The starting design was a helical minibinder of 81 residues, modelled against a bacterial cupin domain-containing protein.

Target sequence: MTITVQHSYFEDDQQALDEIESDGFHGSKFEAPPSAGTPIHWHDVSMHIYITSGMFRFQDPATGEIHECVAGTRFDIPERTLHIEEEHNGYTGVAGMSKAEVPQPFVRLPEELDA

Starting binder sequence: MTEEELRELFMGLMIMGYPTDEAVAASYEMARASGGDTLMEDLERVMEALAAEASEGRAEFYEEMYERLLAADREDRARRR

This is the structural model for those sequences.
Amino acid sequence: MTITVQHSYFEDDQQALDEIESDGFHGSKFEAPPSAGTPIHWHDVSMHIYITSGMFRFQDPATGEIHECVAGTRFDIPERTLHIEEEHNGYTGVAGMSKAEVPQPFVRLPEELDA
Amino acid sequence: MTEEELRELFMGLMIMGYPTDEAVAASYEMARASGGDTLMEDLERVMEALAAEASEGRAEFYEEMYERLLAADREDRARRR
Repeated sequence: MTITVQHSYFEDDQQALDEIESDGFHGSKFEAPPSAGTPIHWHDVSMHIYITSGMFRFQDPATGEIHECVAGTRFDIPERTLHIEEEHNGYTGVAGMSKAEVPQPFVRLPEELDA
Repeated sequence: MTEEELRELFMGLMIMGYPTDEAVAASYEMARASGGDTLMEDLERVMEALAAEASEGRAEFYEEMYERLLAADREDRARRR
């Protein structure tokens, strides 16, 4: 399963919410506060994230790519897919989750992938 | 702040996984900047709604975030005297 990033992909929140629903995902708008980042991890849910303001940067260790996501960017992180979140000063967006009940713990460590 | 905006605040904390104290304080400051005298009552009401909608583990997360936001409020009020 592969992380994908599409820049300048969408224009507004309603388009994002409509696409998430059309994909059979569960959509929610969010406002993330500043963060020091999150070390390499995965989630037991697939995500379709649409950035509406600010900047979010993350690394794909499978490819070595670093993605800088600004307003208009959509990125998809499949479930059980490792990524690294970098420091940021806050951002907003619309998150589509493949499950209505997002599994806990949300941030899962690489060694748990063998389980 | 509206109920929708407060839900977005909690979702932002959830997206981060387990936020640091600095991130929680930043969320509090964002909410306080737009909130009025009822901010903490509104946060509690939204937390309770989110917890009621969620699985047990997710509900516990929202409850913990509310308690950490409340702690930030107590510290903020102490500084304003």

The binder's first helix lay against the target strand carrying Ser28 to Glu31, and also reached the target's Met97 and Phe106. Its second helix met the target loop at Pro33 and Pro34, while binder residues Ser55 and Arg58 touched another target loop at Glu101 and Val102. All structures and binding outcomes here are computational estimates, and none has been measured.

## Trial 1: Ser55 to Lys

Swapping Ser55 to Lys reduced predicted binding. This binder loop residue had hydrogen-bonded through its backbone to the target's Glu101. Lysine could in principle do the same, but the variant had no reliable placement, leaving the cause unclear.

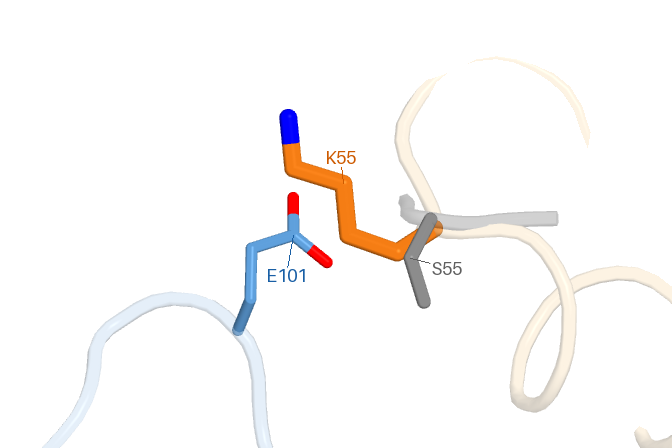
Ser55 (gray) to Lys (orange), overlaid on the earlier pose beside target Glu101 (blue). Here and below, any dashes link polar atoms that lie close in one sampled model; the discussion ignores those that don't recur across predictions.

## Trial 2: Ile15 to Met

With Ile15 to Met, the binder was predicted to bind much more weakly. The first-helix isoleucine had rested against the target's Phe30. Methionine is also hydrophobic, though more flexible, and its contacts could not be established here.

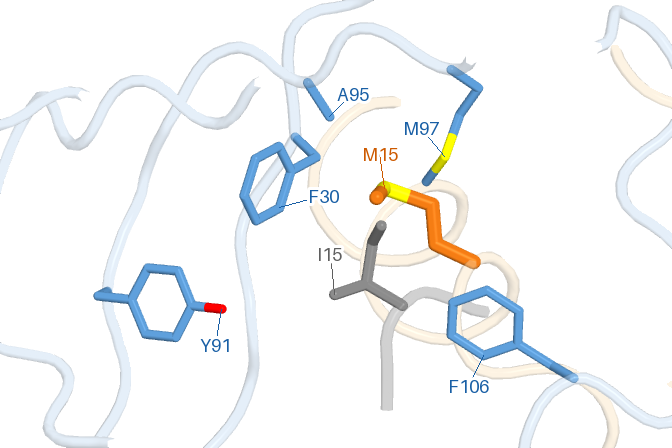
Ile15 to Met near target Phe30, Ala95 and Met97.

## Trial 3: Gly12 to Ser

Gly12 to Ser was computed to be unfavorable. From the first helix, glycine had just grazed the target from Phe30 to Pro33. The variant's pose was uncertain, but there may have been little room for a side chain.

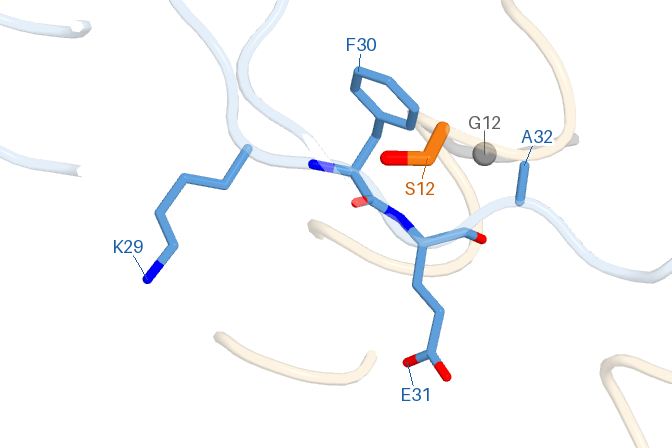
Gly12 to Ser, overlaid on the earlier pose beside target Lys29 through Ala32.

## Trial 4: Glu4 to Ala

Predicted binding fell sharply with Glu4 to Ala. The first-helix glutamate had formed a salt bridge with the target's Lys29, which alanine cannot make. Losing that charge pair may explain why no dependable pose emerged.

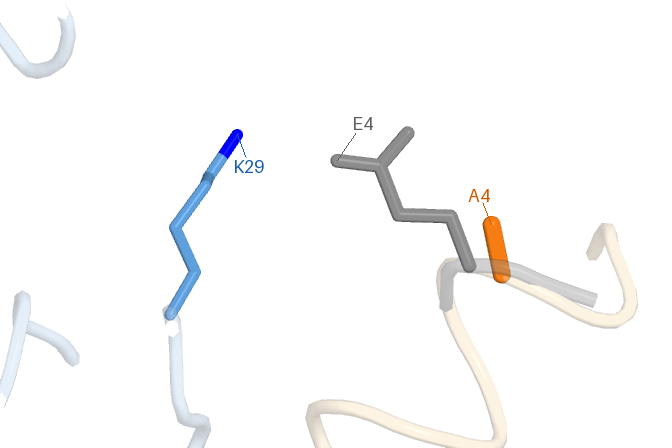
Glu4 to Ala, overlaid on the earlier pose beside target Lys29.

## Trial 5: Met14 to Asn

The modelled interface deteriorated greatly with Met14 to Asn, and the binder's placement became uncertain. Methionine had reached from the first helix to the target's Met97 and Phe106, a greasy patch probably ill suited to a short, polar amide.

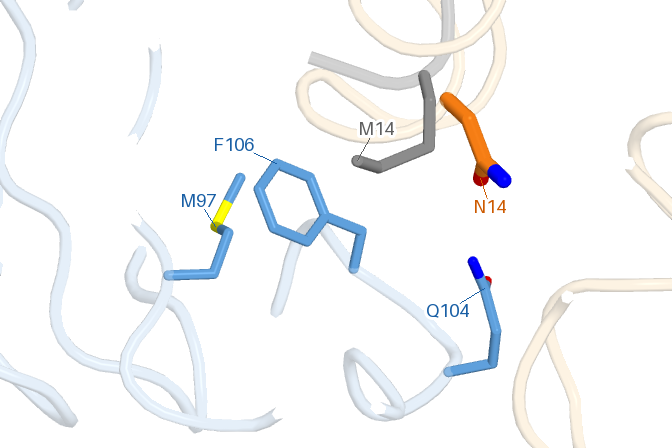
Met14 to Asn, overlaid on the earlier pose near target Met97, Gln104 and Phe106.

## Trial 6: Gly12 to Asp

Gly12 to Asp was computed to be strongly unfavorable, with no trustworthy pose. Like serine, aspartate added bulk where glycine had skimmed the target strand. Its negative charge may also have repelled the target's Glu31.

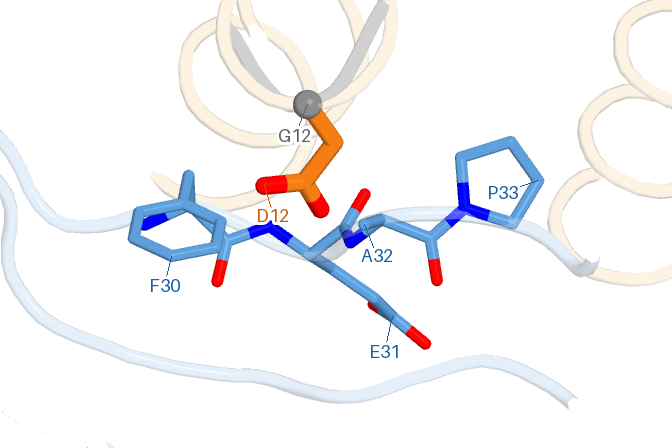
Gly12 to Asp, overlaid on the earlier pose beside target Phe30 through Pro33.

## Trial 7: Met14 to Pro

Changing Met14 to Pro greatly reduced predicted binding and left the pose unresolved. Proline lacks the reach that had brought methionine against the target's Met97 and Phe106. Having no backbone amide hydrogen, it may also have disturbed the first helix.

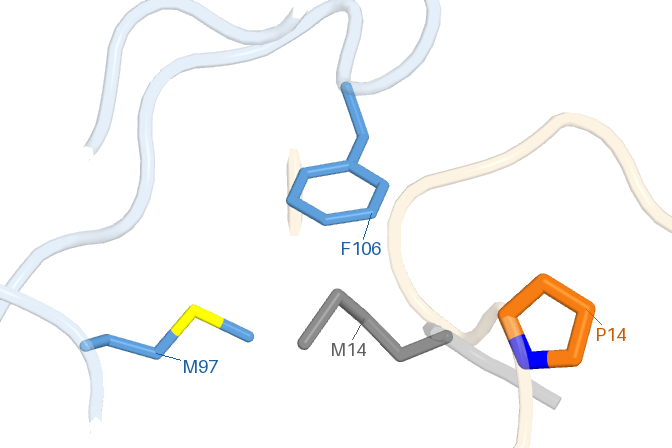
Met14 to Pro, overlaid on the earlier pose near target Met97 and Phe106.

## Trial 8: Ser34 to Arg

The Ser34 to Arg variant was predicted to bind much more tightly. Serine, on the second helix, had made no lasting target contact, whereas the long, positive arginine formed a salt bridge with the target's Glu31. This apparently outweighed lost packing between binder Met16 and target Ser35, and between binder Arg58 and target Val102. The variant replaced the start as the running best.

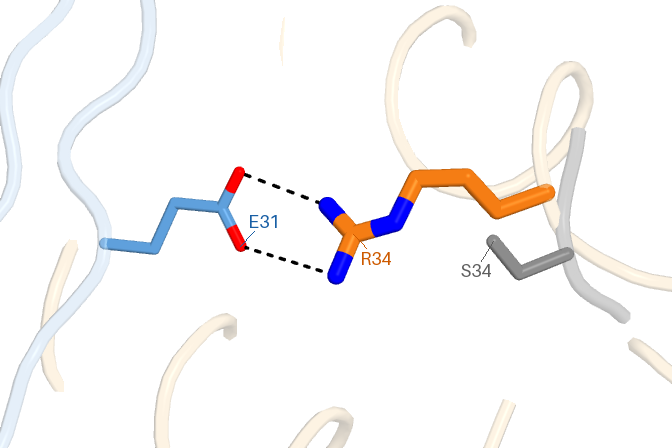
Ser34 to Arg beside target Glu31.

## Trial 9: Ala23 to Glu

Predicted binding improved with Ala23 to Glu. Alanine, on the second helix, had only brushed the target's Pro33 and Pro34. Glutamate lay against the target's Ser35 and hydrogen-bonded to it, suggesting that a longer, polar side chain suited this loop. The swap joined Arg34 in the running best.

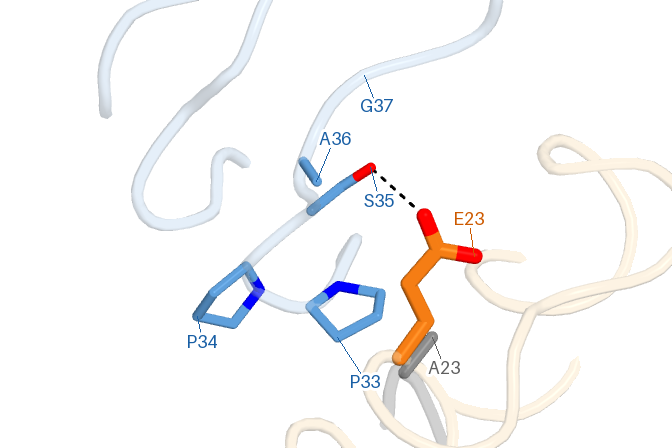
Ala23 to Glu beside the target loop from Pro33 to Gly37.

## Trial 10: Glu8 to Phe

Glu8 to Phe was computed to be unfavorable. This first-helix position still rested on the target's Lys29 and Phe30 and kept its backbone hydrogen bond to Glu31, against which it now packed too. However, the salt bridges from binder positions 4 and 8 to target Lys29 both disappeared, and the bulky ring apparently did not compensate.

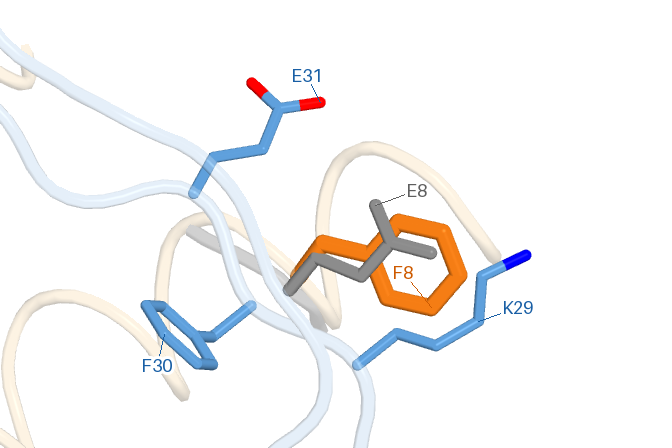
Glu8 to Phe beside target Lys29, Phe30 and Glu31.

## Trial 11: Glu23 to Gln

With Glu23 to Gln, the binder was predicted to bind more weakly. Glutamine kept a hydrogen bond to the target's Ser35 but no longer nestled against it. The charged carboxylate may have been a better partner for that serine than the neutral amide.

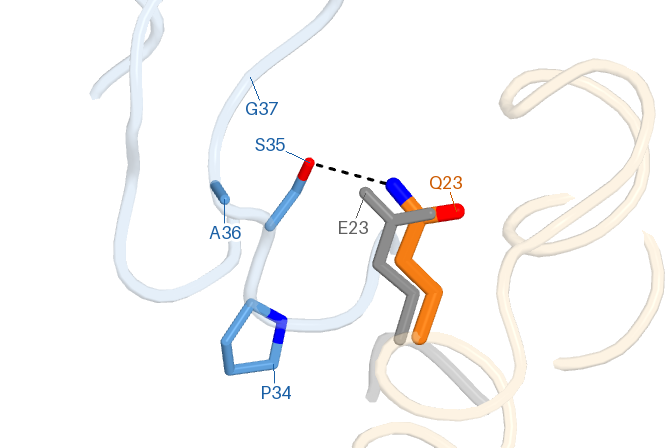
Glu23 to Gln beside target Pro34 through Gly37.

## Trial 12: Met11 to Leu

The modelled interface deteriorated with Met11 to Leu. Both side chains reached from the first helix to the target's Ser28 and Phe30, and binder Met16 even regained contact with target Ser35. The contacts did not explain the decline.

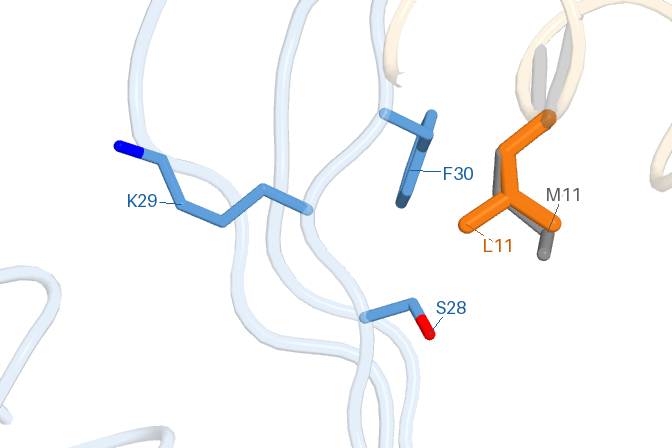
Met11 to Leu beside target Ser28, Lys29 and Phe30.

## Trial 13: Glu8 to Gln

Glu8 to Gln left predicted binding about unchanged, and was not kept. Glutamine preserved the packing against target Lys29 and Phe30 and the backbone bond to Glu31, while both salt bridges to Lys29 vanished. Since phenylalanine had lost the same bridges, its penalty may have owed more to bulk or lack of polarity.

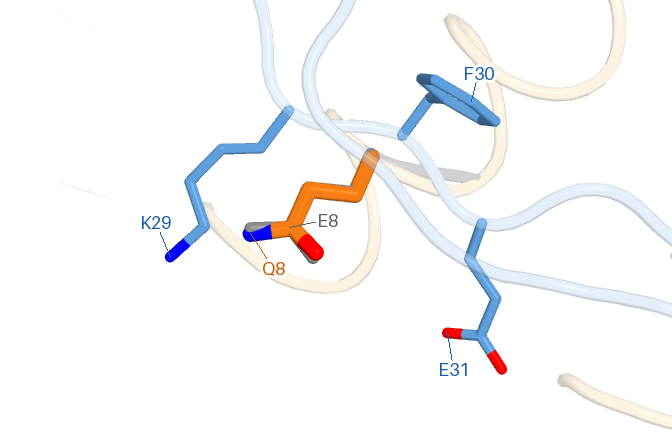
Glu8 to Gln beside target Lys29, Phe30 and Glu31.

## Trial 14: Met14 to Leu

Met14 to Leu was computed to be roughly neutral, so methionine stayed. In the running best it now leaned on the target's Val102, whereas leucine only grazed Gln104 and Phe106. A hydrophobic, helix-friendly residue may have been enough, although asparagine and proline had been tried in a different background.

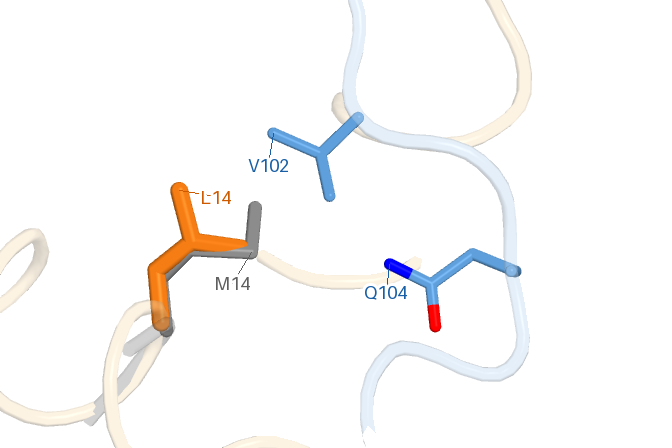
Met14 to Leu near target Val102 and Gln104.

## Trial 15: Arg58 to Asn

Arg58 to Asn was computed to be favorable. Arginine, on the fourth helix, had by now been hydrogen-bonding to the backbone of the target's Ala100. Asparagine instead bonded to the target's Glu101, Gln104 and Val102 backbone. A compact amide that both donates and accepts hydrogen bonds seemed to fit this loop, and the swap entered the running best.

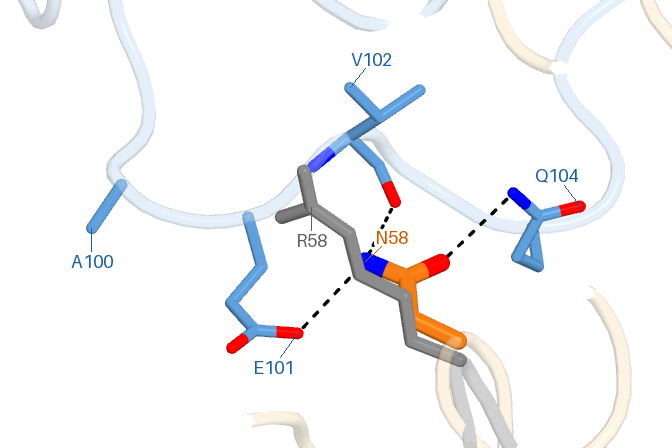
Arg58 to Asn beside target Ala100, Glu101, Val102 and Gln104.

## Trial 16: Ile15 to Gln

Predicted binding dropped steeply with Ile15 to Gln. Isoleucine's packing against the target's Phe30 gave way to no stable contact, and the binder shifted. Its Glu4, Met30 and Asn58 lost their links to target Lys29, Ala32 and Glu101, respectively. Hydrophobic contact here probably helped hold the whole binder in place.

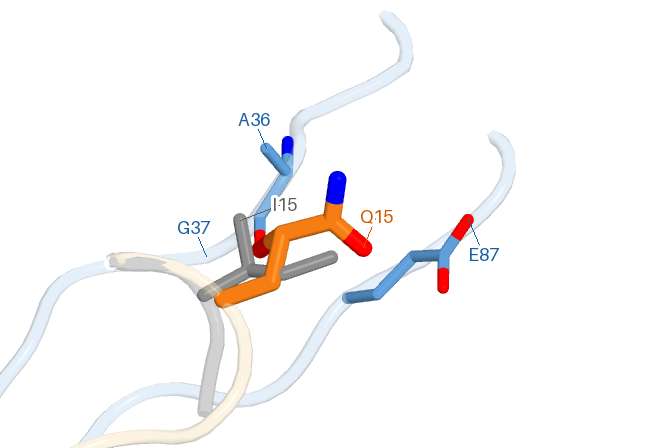
Ile15 to Gln, with the old binder overlaid on the new pose and target Ala36, Gly37 and Glu87 drawn.

## Trial 17: Phe61 to Ile

Swapping Phe61 to Ile made little difference to predicted binding. On the fourth helix, isoleucine settled against the target's Gln104, which phenylalanine had scarcely reached. The closer contact brought no clear benefit, and the running best kept phenylalanine.

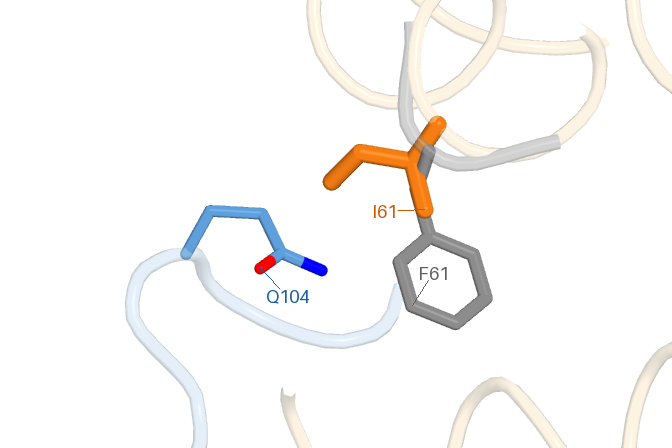
Phe61 to Ile beside target Gln104.

## Trial 18: Ile15 to Met

In the updated running best, Ile15 to Met left predicted binding essentially unchanged and was not adopted. Methionine kept the contact with the target's Phe30 and added Ala95 and Met97, while binder Met30 lost touch with target Ala32. The same swap had been very costly in trial 2, so the contacts gained since may have made the interface more forgiving.

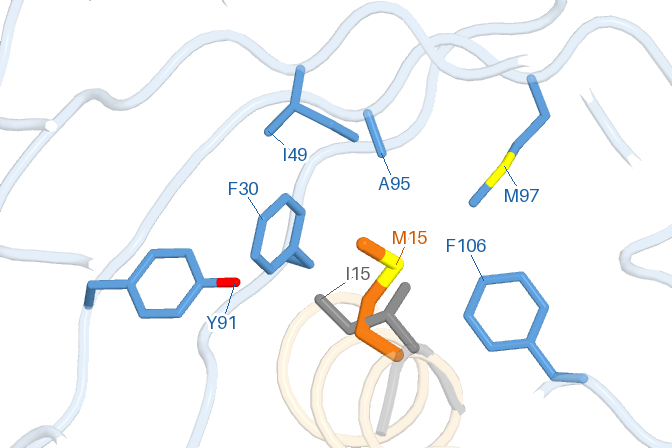
Ile15 to Met near target Phe30, Ala95 and Met97.

## What this target wants from a binder

The best design overall combined Ser34 to Arg, Ala23 to Glu and Arg58 to Asn. It had a confidently modelled interface and was predicted to bind much more tightly than the start.

Final binder sequence: MTEEELRELFMGLMIMGYPTDEEVAASYEMARARGGDTLMEDLERVMEALAAEASEGNAEFYEEMYERLLAADREDRARRR

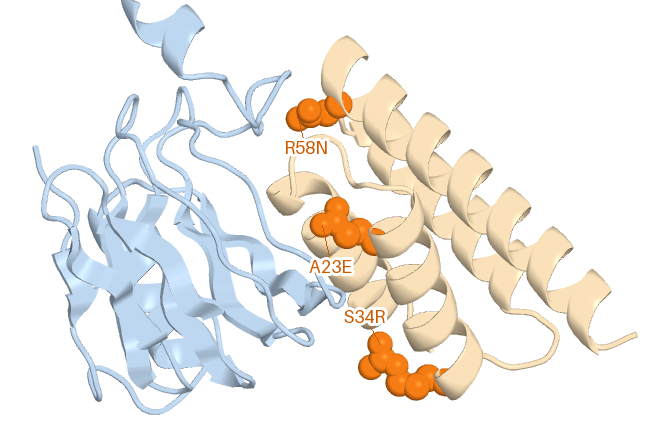
The final complex, with the target pale blue, the binder pale orange and the changed side chains Glu23, Arg34 and Asn58 as orange spheres.

The predictions favored a hydrophobic face on the binder's first helix, with Met11 and Ile15 against the target's Phe30 and methionine or leucine at position 14. Around it, they favored well-matched polar partners: acidic Glu4 for target Lys29, long and basic Arg34 for target Glu31, the Glu23 carboxylate for target Ser35, and the short Asn58 amide for the target loop from Glu101 to Gln104. Binder position 8 accepted either glutamate or glutamine.

The same predictions argued against replacing the binder's Gly12, putting polar amides at positions 14 or 15, or introducing proline at 14. They also disfavored alanine at 4, phenylalanine at 8, leucine at 11, glutamine at 23 and lysine at 55. Methionine at 15 was tolerated only in the design with the added polar contacts.